Recognition of an anti-sigma factor antagonist by a helical minibinder

The target is an anti-sigma factor antagonist from Adhaeribacter, or possibly one domain of it. Its binding site is a largely nonpolar surface of helices and adjoining loops, here approached by a 73-residue minibinder.

Target sequence: MQVTHQKTPDSFVITIKGDIDATTSILVDSEINKIYGSPLKNLWIDCSEVQYLSSAGVGVFISHLQNLRKYKISLTLYGLKPKLKSVFSVLGLEHYLTLQPSLKDLSGIIIQELD

Starting binder sequence: SKEELKRNQEILQFAEELLGIVEEFMKDSRKKIAKLATEGTKKEPKLYSDIYKVAFKNYKKLKALIKAMKAAQ

Co-folded model of the target and the binder:
């Protein structure tokens, strides 16, 4: 299980490799907390290598929603496998965060949003 | 048709797996909401309650869908 981050000119990008469960969610939480010491306003979570997501794993994202809104930081999860994306949809979390199919085609995402 | 039956079985299996994850989420959320209510914290009780309400509504729909799909087979 690996959690790393990188900065672009306008975004804080966290990459997660492995399963997100009660134990590993601590690492995800620690990486997300680093954005609050940064001036960046876009938080991206690369989930393309996430195979499993427990309730505690979903909970780590929920636990940050209030602070992200307070600091006006947008949260986007991308690359979620269809089953995992469905978990977020059934929980209604699309009302609080953005789910995108892949970071590889950001131009396609921008075009869809302009429509 | 054979292709239609296979697709329906795959959808049913996916729906059952999703139901299990949602059930575990609702269980954990009830515990979290109860804890926040007893602590009198303002931090996130409304957020978790709103999320739980949506999850519970969709849980009931998903459970009914699974029951209907099983009855049709």
């Amino acid at each position: 299980m690996q959690v790393t981050h990188q900065k672009t000119p306008d975004s804080f990008v966290i990459t997660i490799k492995g399963d997100i469960d009660a134990t590993t969610s601590i690492l995800v939480d620690s990486e997300i907390n680093k954005i609050y010491g940064s001036p960046l306003k876009n938080l991206w979570i690369d989930c393309s290598e996430v195979q499993y997501l427990s309730s505690a794993g979903v909970g780590v994202f929920i636990s940050h929603l209030q602070n992200l809104r307070k600091y006006k930081i947008s949260l986007t999860l991308y690359g979620l496998k269809p089953k995992l994306k469905s978990v977020f949809s059934v929980l209604g979390l699309e009302h609080y965060l953005t789910l995108q199919p892949s970071l590889k085609d950001l131009s396609g995402i921008i075009i869809q949003e302009l429509d | 048709s054979k292709e239609e039956l296979k697709r329906n079985q795959e959808i049913l299996q996916f729906a059952e797996e999703l139901l299990g994850i949602v059930e575990e989420f609702m269980k954990d959320s009830r515990k979290k909401i109860a804890k926040l209510a007893t602590e009198g914290t303002k931090k996130e009780p409304k957020l978790y309650s709103d999320i739980y309400k949506v999850a519970f509504k969709n849980y009931k729909k998903l459970k009914a869908l699974i029951k209907a799909m099983k009855a049709a087979q």

The binder's first helix runs past target S55, V58, K83, V87 and V90, while its second meets target I62, L93 and Y96. All structures and binding changes described here are computed by a model, not measured. Each mutant carries replacements in the binder and is compared with the parent, the best design up to that point.

The first mutant combines L to W at position 18, E to I at 44 and I to M at 51. L18 rests on target S86, V87 and V90, E44 grazes target S63 and Q66, and I51 lies against target I62, L93 and Y96. The mutant ranks far worse. It has no reliable pose, and although tryptophan may crowd the leucine's place, no single replacement can be blamed.

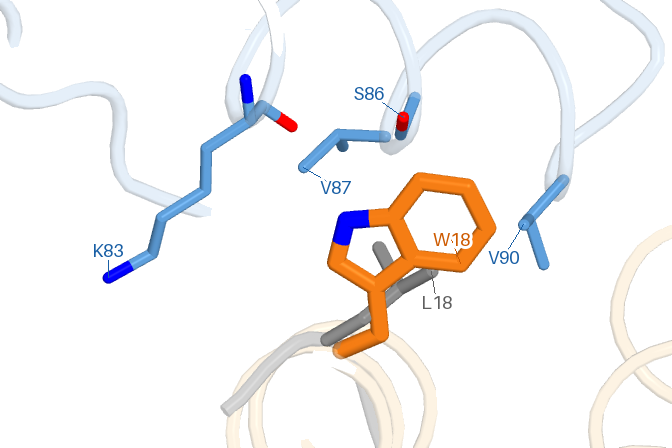
L to W at 18, overlaid on the parent's pose near target K83, S86, V87 and V90, with the old side chain gray, the new one orange and target residues blue. Dashes in these pictures mark polar contacts in a single prediction; the discussion ignores those that don't recur across predictions.

L to W at position 47 enlarges a side chain that contacts target Y96. This is predicted to diminish binding. The model cannot place the mutant with confidence; perhaps the rigid indole fits less easily beside the tyrosine than leucine does.

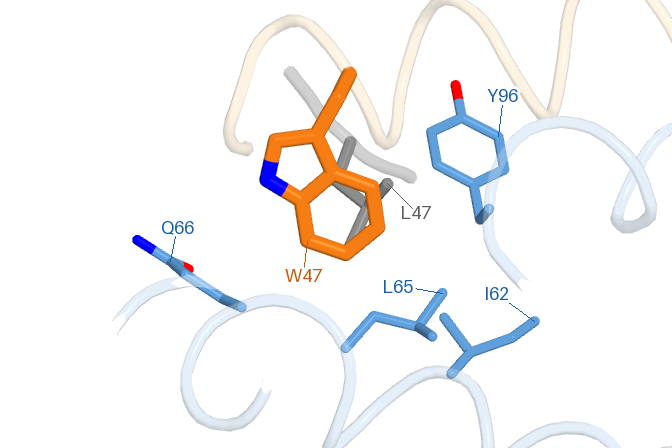
L to W at 47, overlaid on the parent's pose near target I62, L65, Q66 and Y96.

Next come L to F at position 18, E to R at 24 and F to Y at 25. L18 covers target S86, V87 and V90, E24 touches target S55, and F25 sits on target V58, I62 and L91. The calculation strongly disfavors the combination. No dependable pose emerges, and added bulk, a reversed charge and a hydroxyl among nonpolar groups are all possible causes.

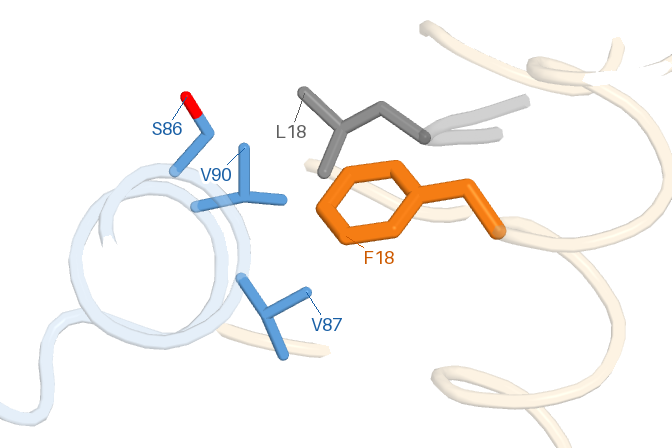
L to F at 18, with target S86, V87 and V90.

F to L at position 25 removes the ring that meets target V58, I62 and L91. The mutant is less likely to bind, by the model. Its placement is uncertain, but since leucine is also hydrophobic, the result suggests that size and shape matter here.

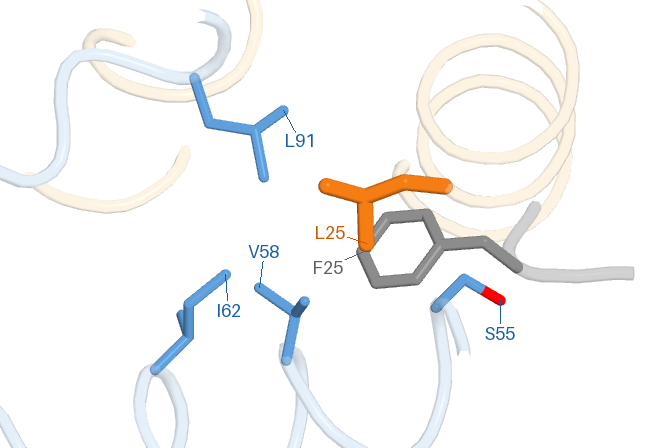
F to L at 25, with target S55, V58, I62 and L91.

Another mutant joins F to N at position 25, E to L at 44 and L to K at 47. F25 contacts target V58, I62 and L91, E44 brushes target S63 and Q66, and L47 leans on target Y96. The set is predicted to be highly deleterious. The pose is unresolved, plausibly because two nonpolar contacts turn polar at once.

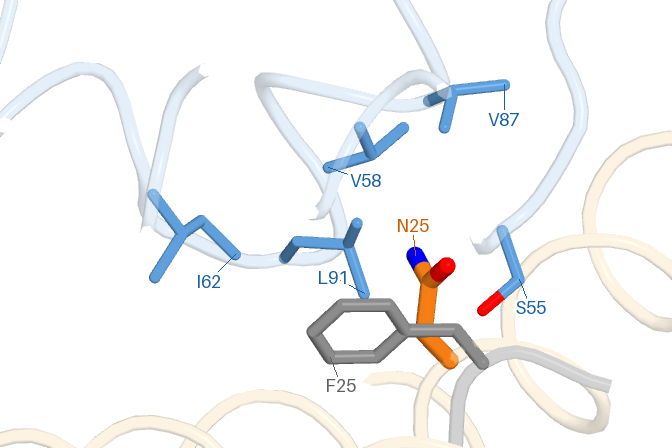
F to N at 25, overlaid on the parent's pose near target S55, V58, I62, V87 and L91.

L to E at position 18 puts an acid where leucine touches target S86, V87 and V90. This mutant ranks worse. It lacks a trustworthy pose, and a likely reason is the cost of stripping water from a carboxylate beside two valines.

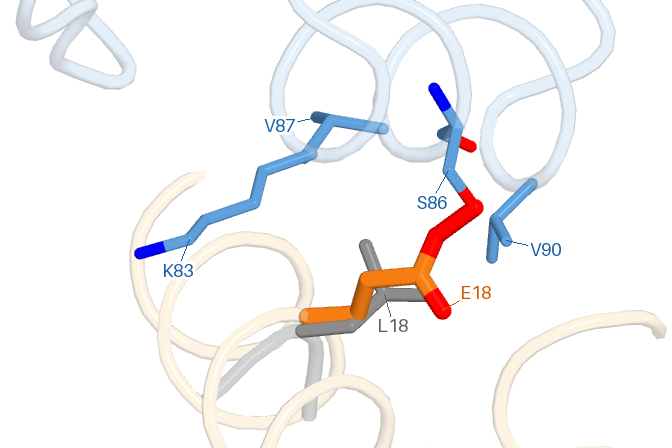
L to E at 18, with target K83, S86, V87 and V90.

A to K at position 55 lengthens a residue that only just reaches target V90 and L91. Predicted binding diminishes sharply, and the model finds no convincing pose. The alanine's light contact may reflect a tight, nonpolar gap that cannot take a long, charged chain.

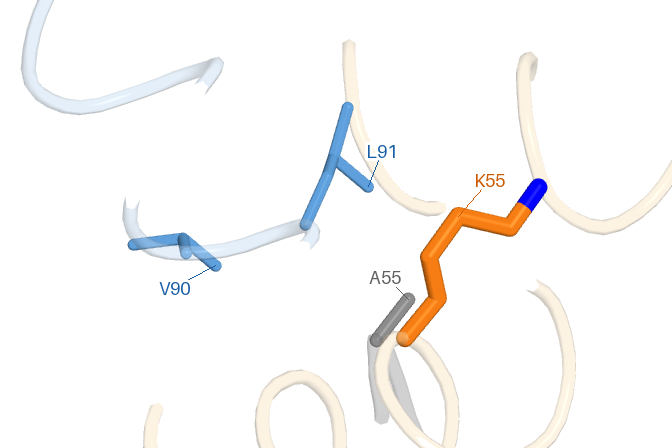
A to K at 55, with target V90 and L91.

Y to W at position 48 broadens an aromatic group lying on target I62. The calculation favors this mutant, and it becomes the parent. W48 keeps I62 and also reaches target G59, where the absence of a side chain may let the larger ring settle close to the helix.

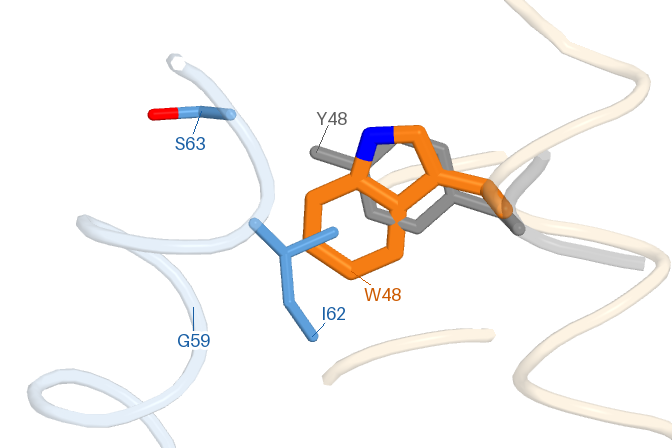
Y to W at 48, with target G59, I62 and S63.

On this parent, F to H at position 14 accompanies L to D at 18 and A to R at 55. F14 touches target K83 and S86, L18 meets target S86, V87 and V90, and A55 skims target L91. The mutant is much less likely to bind, by the model, and has no settled pose. The charges at 18 and 55 echo earlier losses, though the three effects cannot be separated.

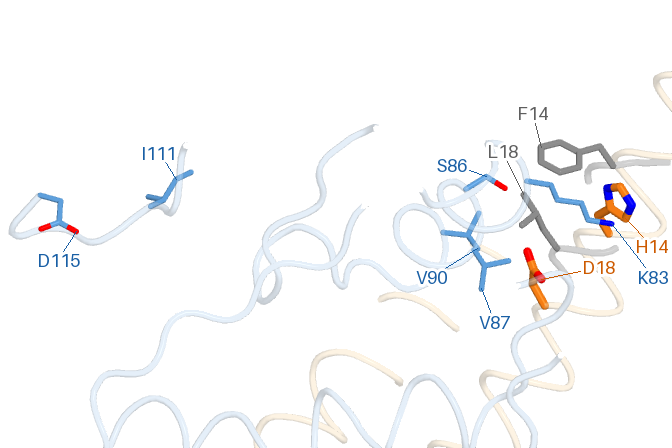
L to D at 18 and F to H at 14, with target K83, S86, V87 and V90.

F to M at position 25 sets a flexible chain in place of the ring on target V58, I62 and L91. It is predicted to be deleterious. M25 keeps those partners and adds packing and a backbone hydrogen bond with target S55, but binder W48 loses target G59 and binder I51 loses target Y96. The ring may help seat both helices.

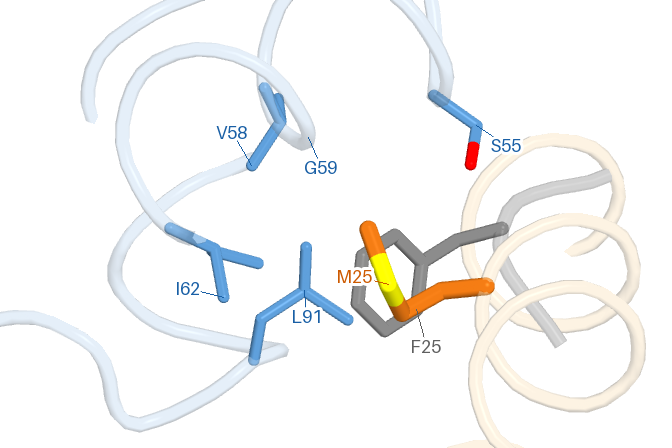
F to M at 25, with target S55, V58, G59, I62 and L91.

E to D at position 24, F to L at 25 and E to Y at 44 are made together. E24 touches target S55, F25 covers target V58, I62 and L91, and in this parent E44 lies against target Q66 with a backbone hydrogen bond. The mutant ranks much worse. Its pose is unreliable; leucine at 25 already fares poorly alone, and the share of the other replacements is unknown.

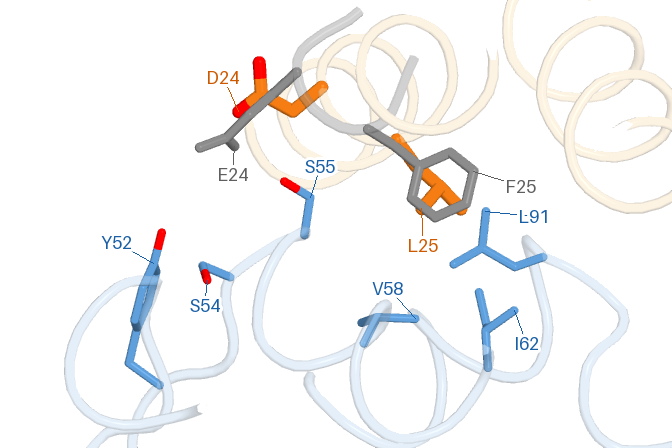
F to L at 25 and E to D at 24, with target S54, S55, V58, I62 and L91.

W to R at position 48 exchanges the indole on target G59 and I62 for a charged chain. The replacement is predicted to be about neutral, and the parent stays. R48 retains only I62, and binder E44 no longer packs against target Q66. Arginine's long stem may stand in for the ring, so the G59 contact need not be what makes tryptophan preferable to tyrosine.

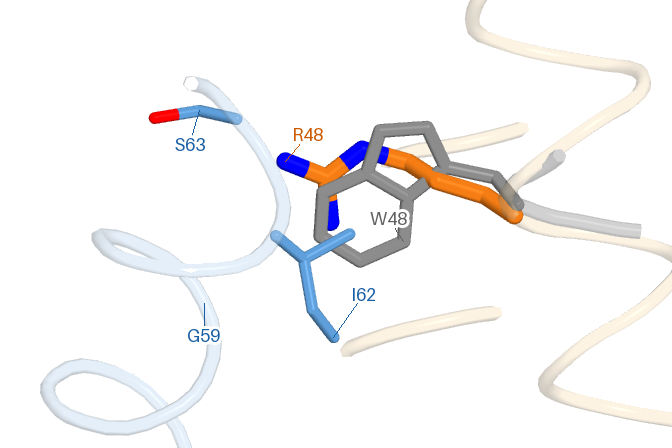
W to R at 48, with target G59, I62 and S63.

A further mutant has I to R at position 11, F to W at 14 and W to Q at 48. I11 has no stable partner, F14 meets target K83 and S86, and W48 covers target G59 and I62. It is disfavored by the calculation. R11 reaches target I111 and W14 touches target P82 and K83, while Q48 scarcely meets I62. That weakened packing is one possible cause.

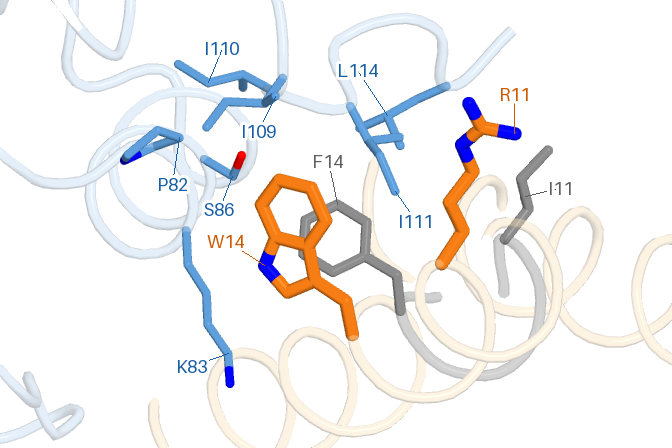
F to W at 14 and I to R at 11, with target P82, K83, S86 and I111.

K to H at position 42 alters a residue in glancing contact with target Q66. The mutant ranks about level with the parent, which is retained. H42 makes no lasting contact, suggesting that this position contributes little.

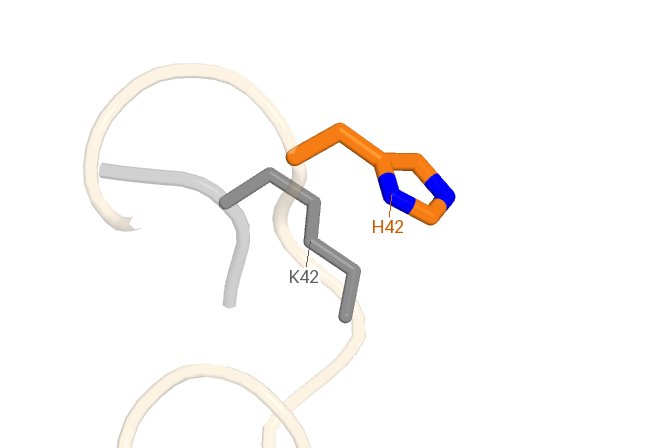
K to H at 42, with no target residue close enough to be drawn.

F to H at position 14, now on its own, changes the ring beside target K83 and S86. This is predicted to boost binding, and the mutant becomes the parent. H14 touches only K83, so the contacts do not explain the gain, though a smaller, polar ring may suit this polar edge. A useful replacement can thus be hidden in a poor combination.

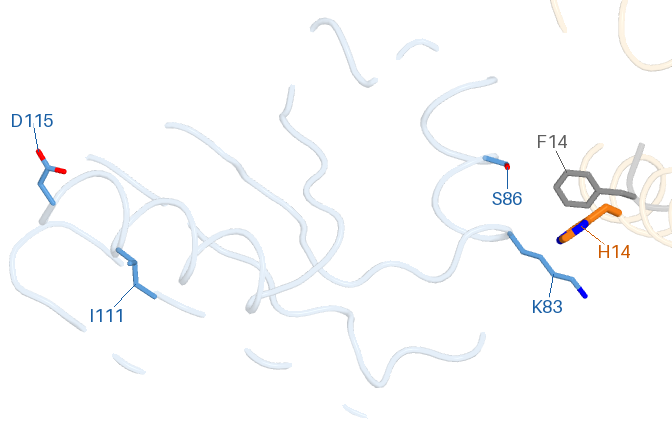
F to H at 14, with target K83, S86, I111 and D115.

L to K at position 5 and T to A at 38 are combined with I to F at 21. Of the old residues, only I21 steadily contacts the target, at V87. The mutant is more likely to bind, by the model, and all three replacements are carried forward. F21 spans target S54, S55, V58 and V87, while K5 and A38 have no regular partners. The wider coverage is a plausible explanation, but no mutant isolates it.

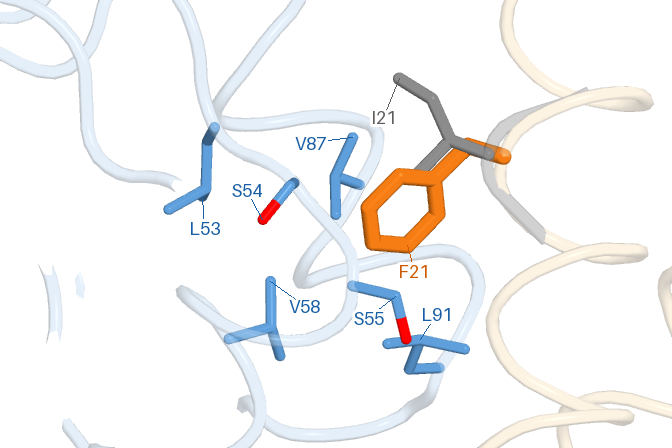
I to F at 21, with the old binder overlaid on the new pose near target S54, S55, V58 and V87.

A to G at position 55 removes a methyl group that lightly touches target V90 and L91. Predicted binding is essentially unchanged, and alanine stays. Glycine keeps the same faint contacts, consistent with a position that mainly needs to be small.

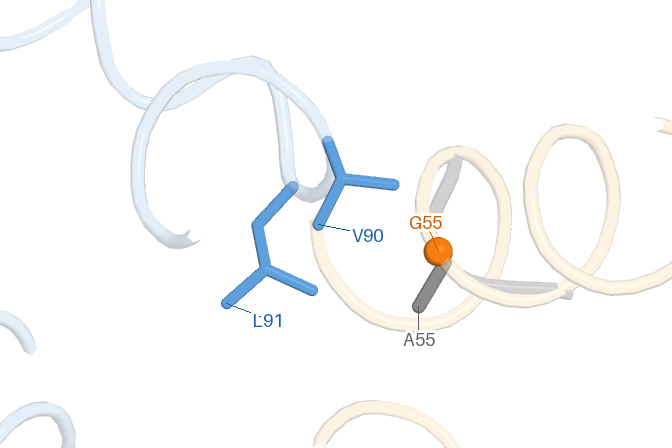
A to G at 55, with target V90 and L91.

The best design overall carries K5, H14, F21, A38 and W48. It ranks far better than the start, and its interface is predicted with confidence.

Final binder sequence: SKEEKKRNQEILQHAEELLGFVEEFMKDSRKKIAKLAAEGTKKEPKLWSDIYKVAFKNYKKLKALIKAMKAAQ

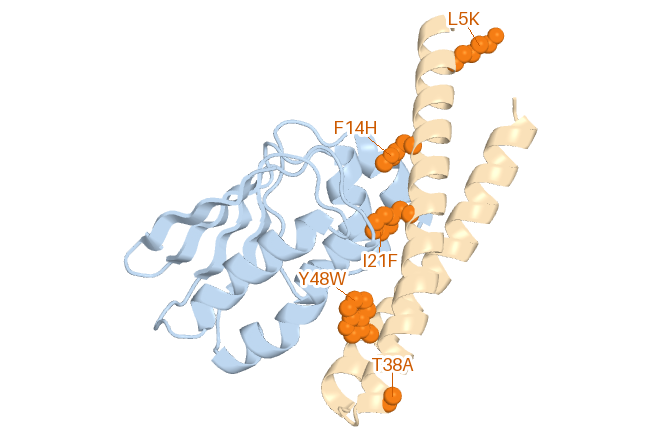
The final complex, with the target pale blue, the binder pale orange and side chains that differ from the start as orange spheres.

The predictions favor a binder with a closely fitted nonpolar center. This means leucine at 18 on target V87 and V90, phenylalanine at 25 on target I62 and L91, and probably phenylalanine at 21 across target V58 and V87. On the second helix, L47 and I51 meet target Y96, position 48 suits tryptophan or arginine over target I62, and position 55 suits alanine or glycine. At the polar edge, histidine is preferred to phenylalanine at 14. The design also retains a salt bridge from E17 to target K83, and hydrogen bonds from D28 to target S55 and from N58 to the backbone of target V90, although none is tested by replacement. The calculations argue against an acid at 18, a long basic chain at 55, tryptophan at 47 and exchanging the ring at 25 for a nonaromatic side chain.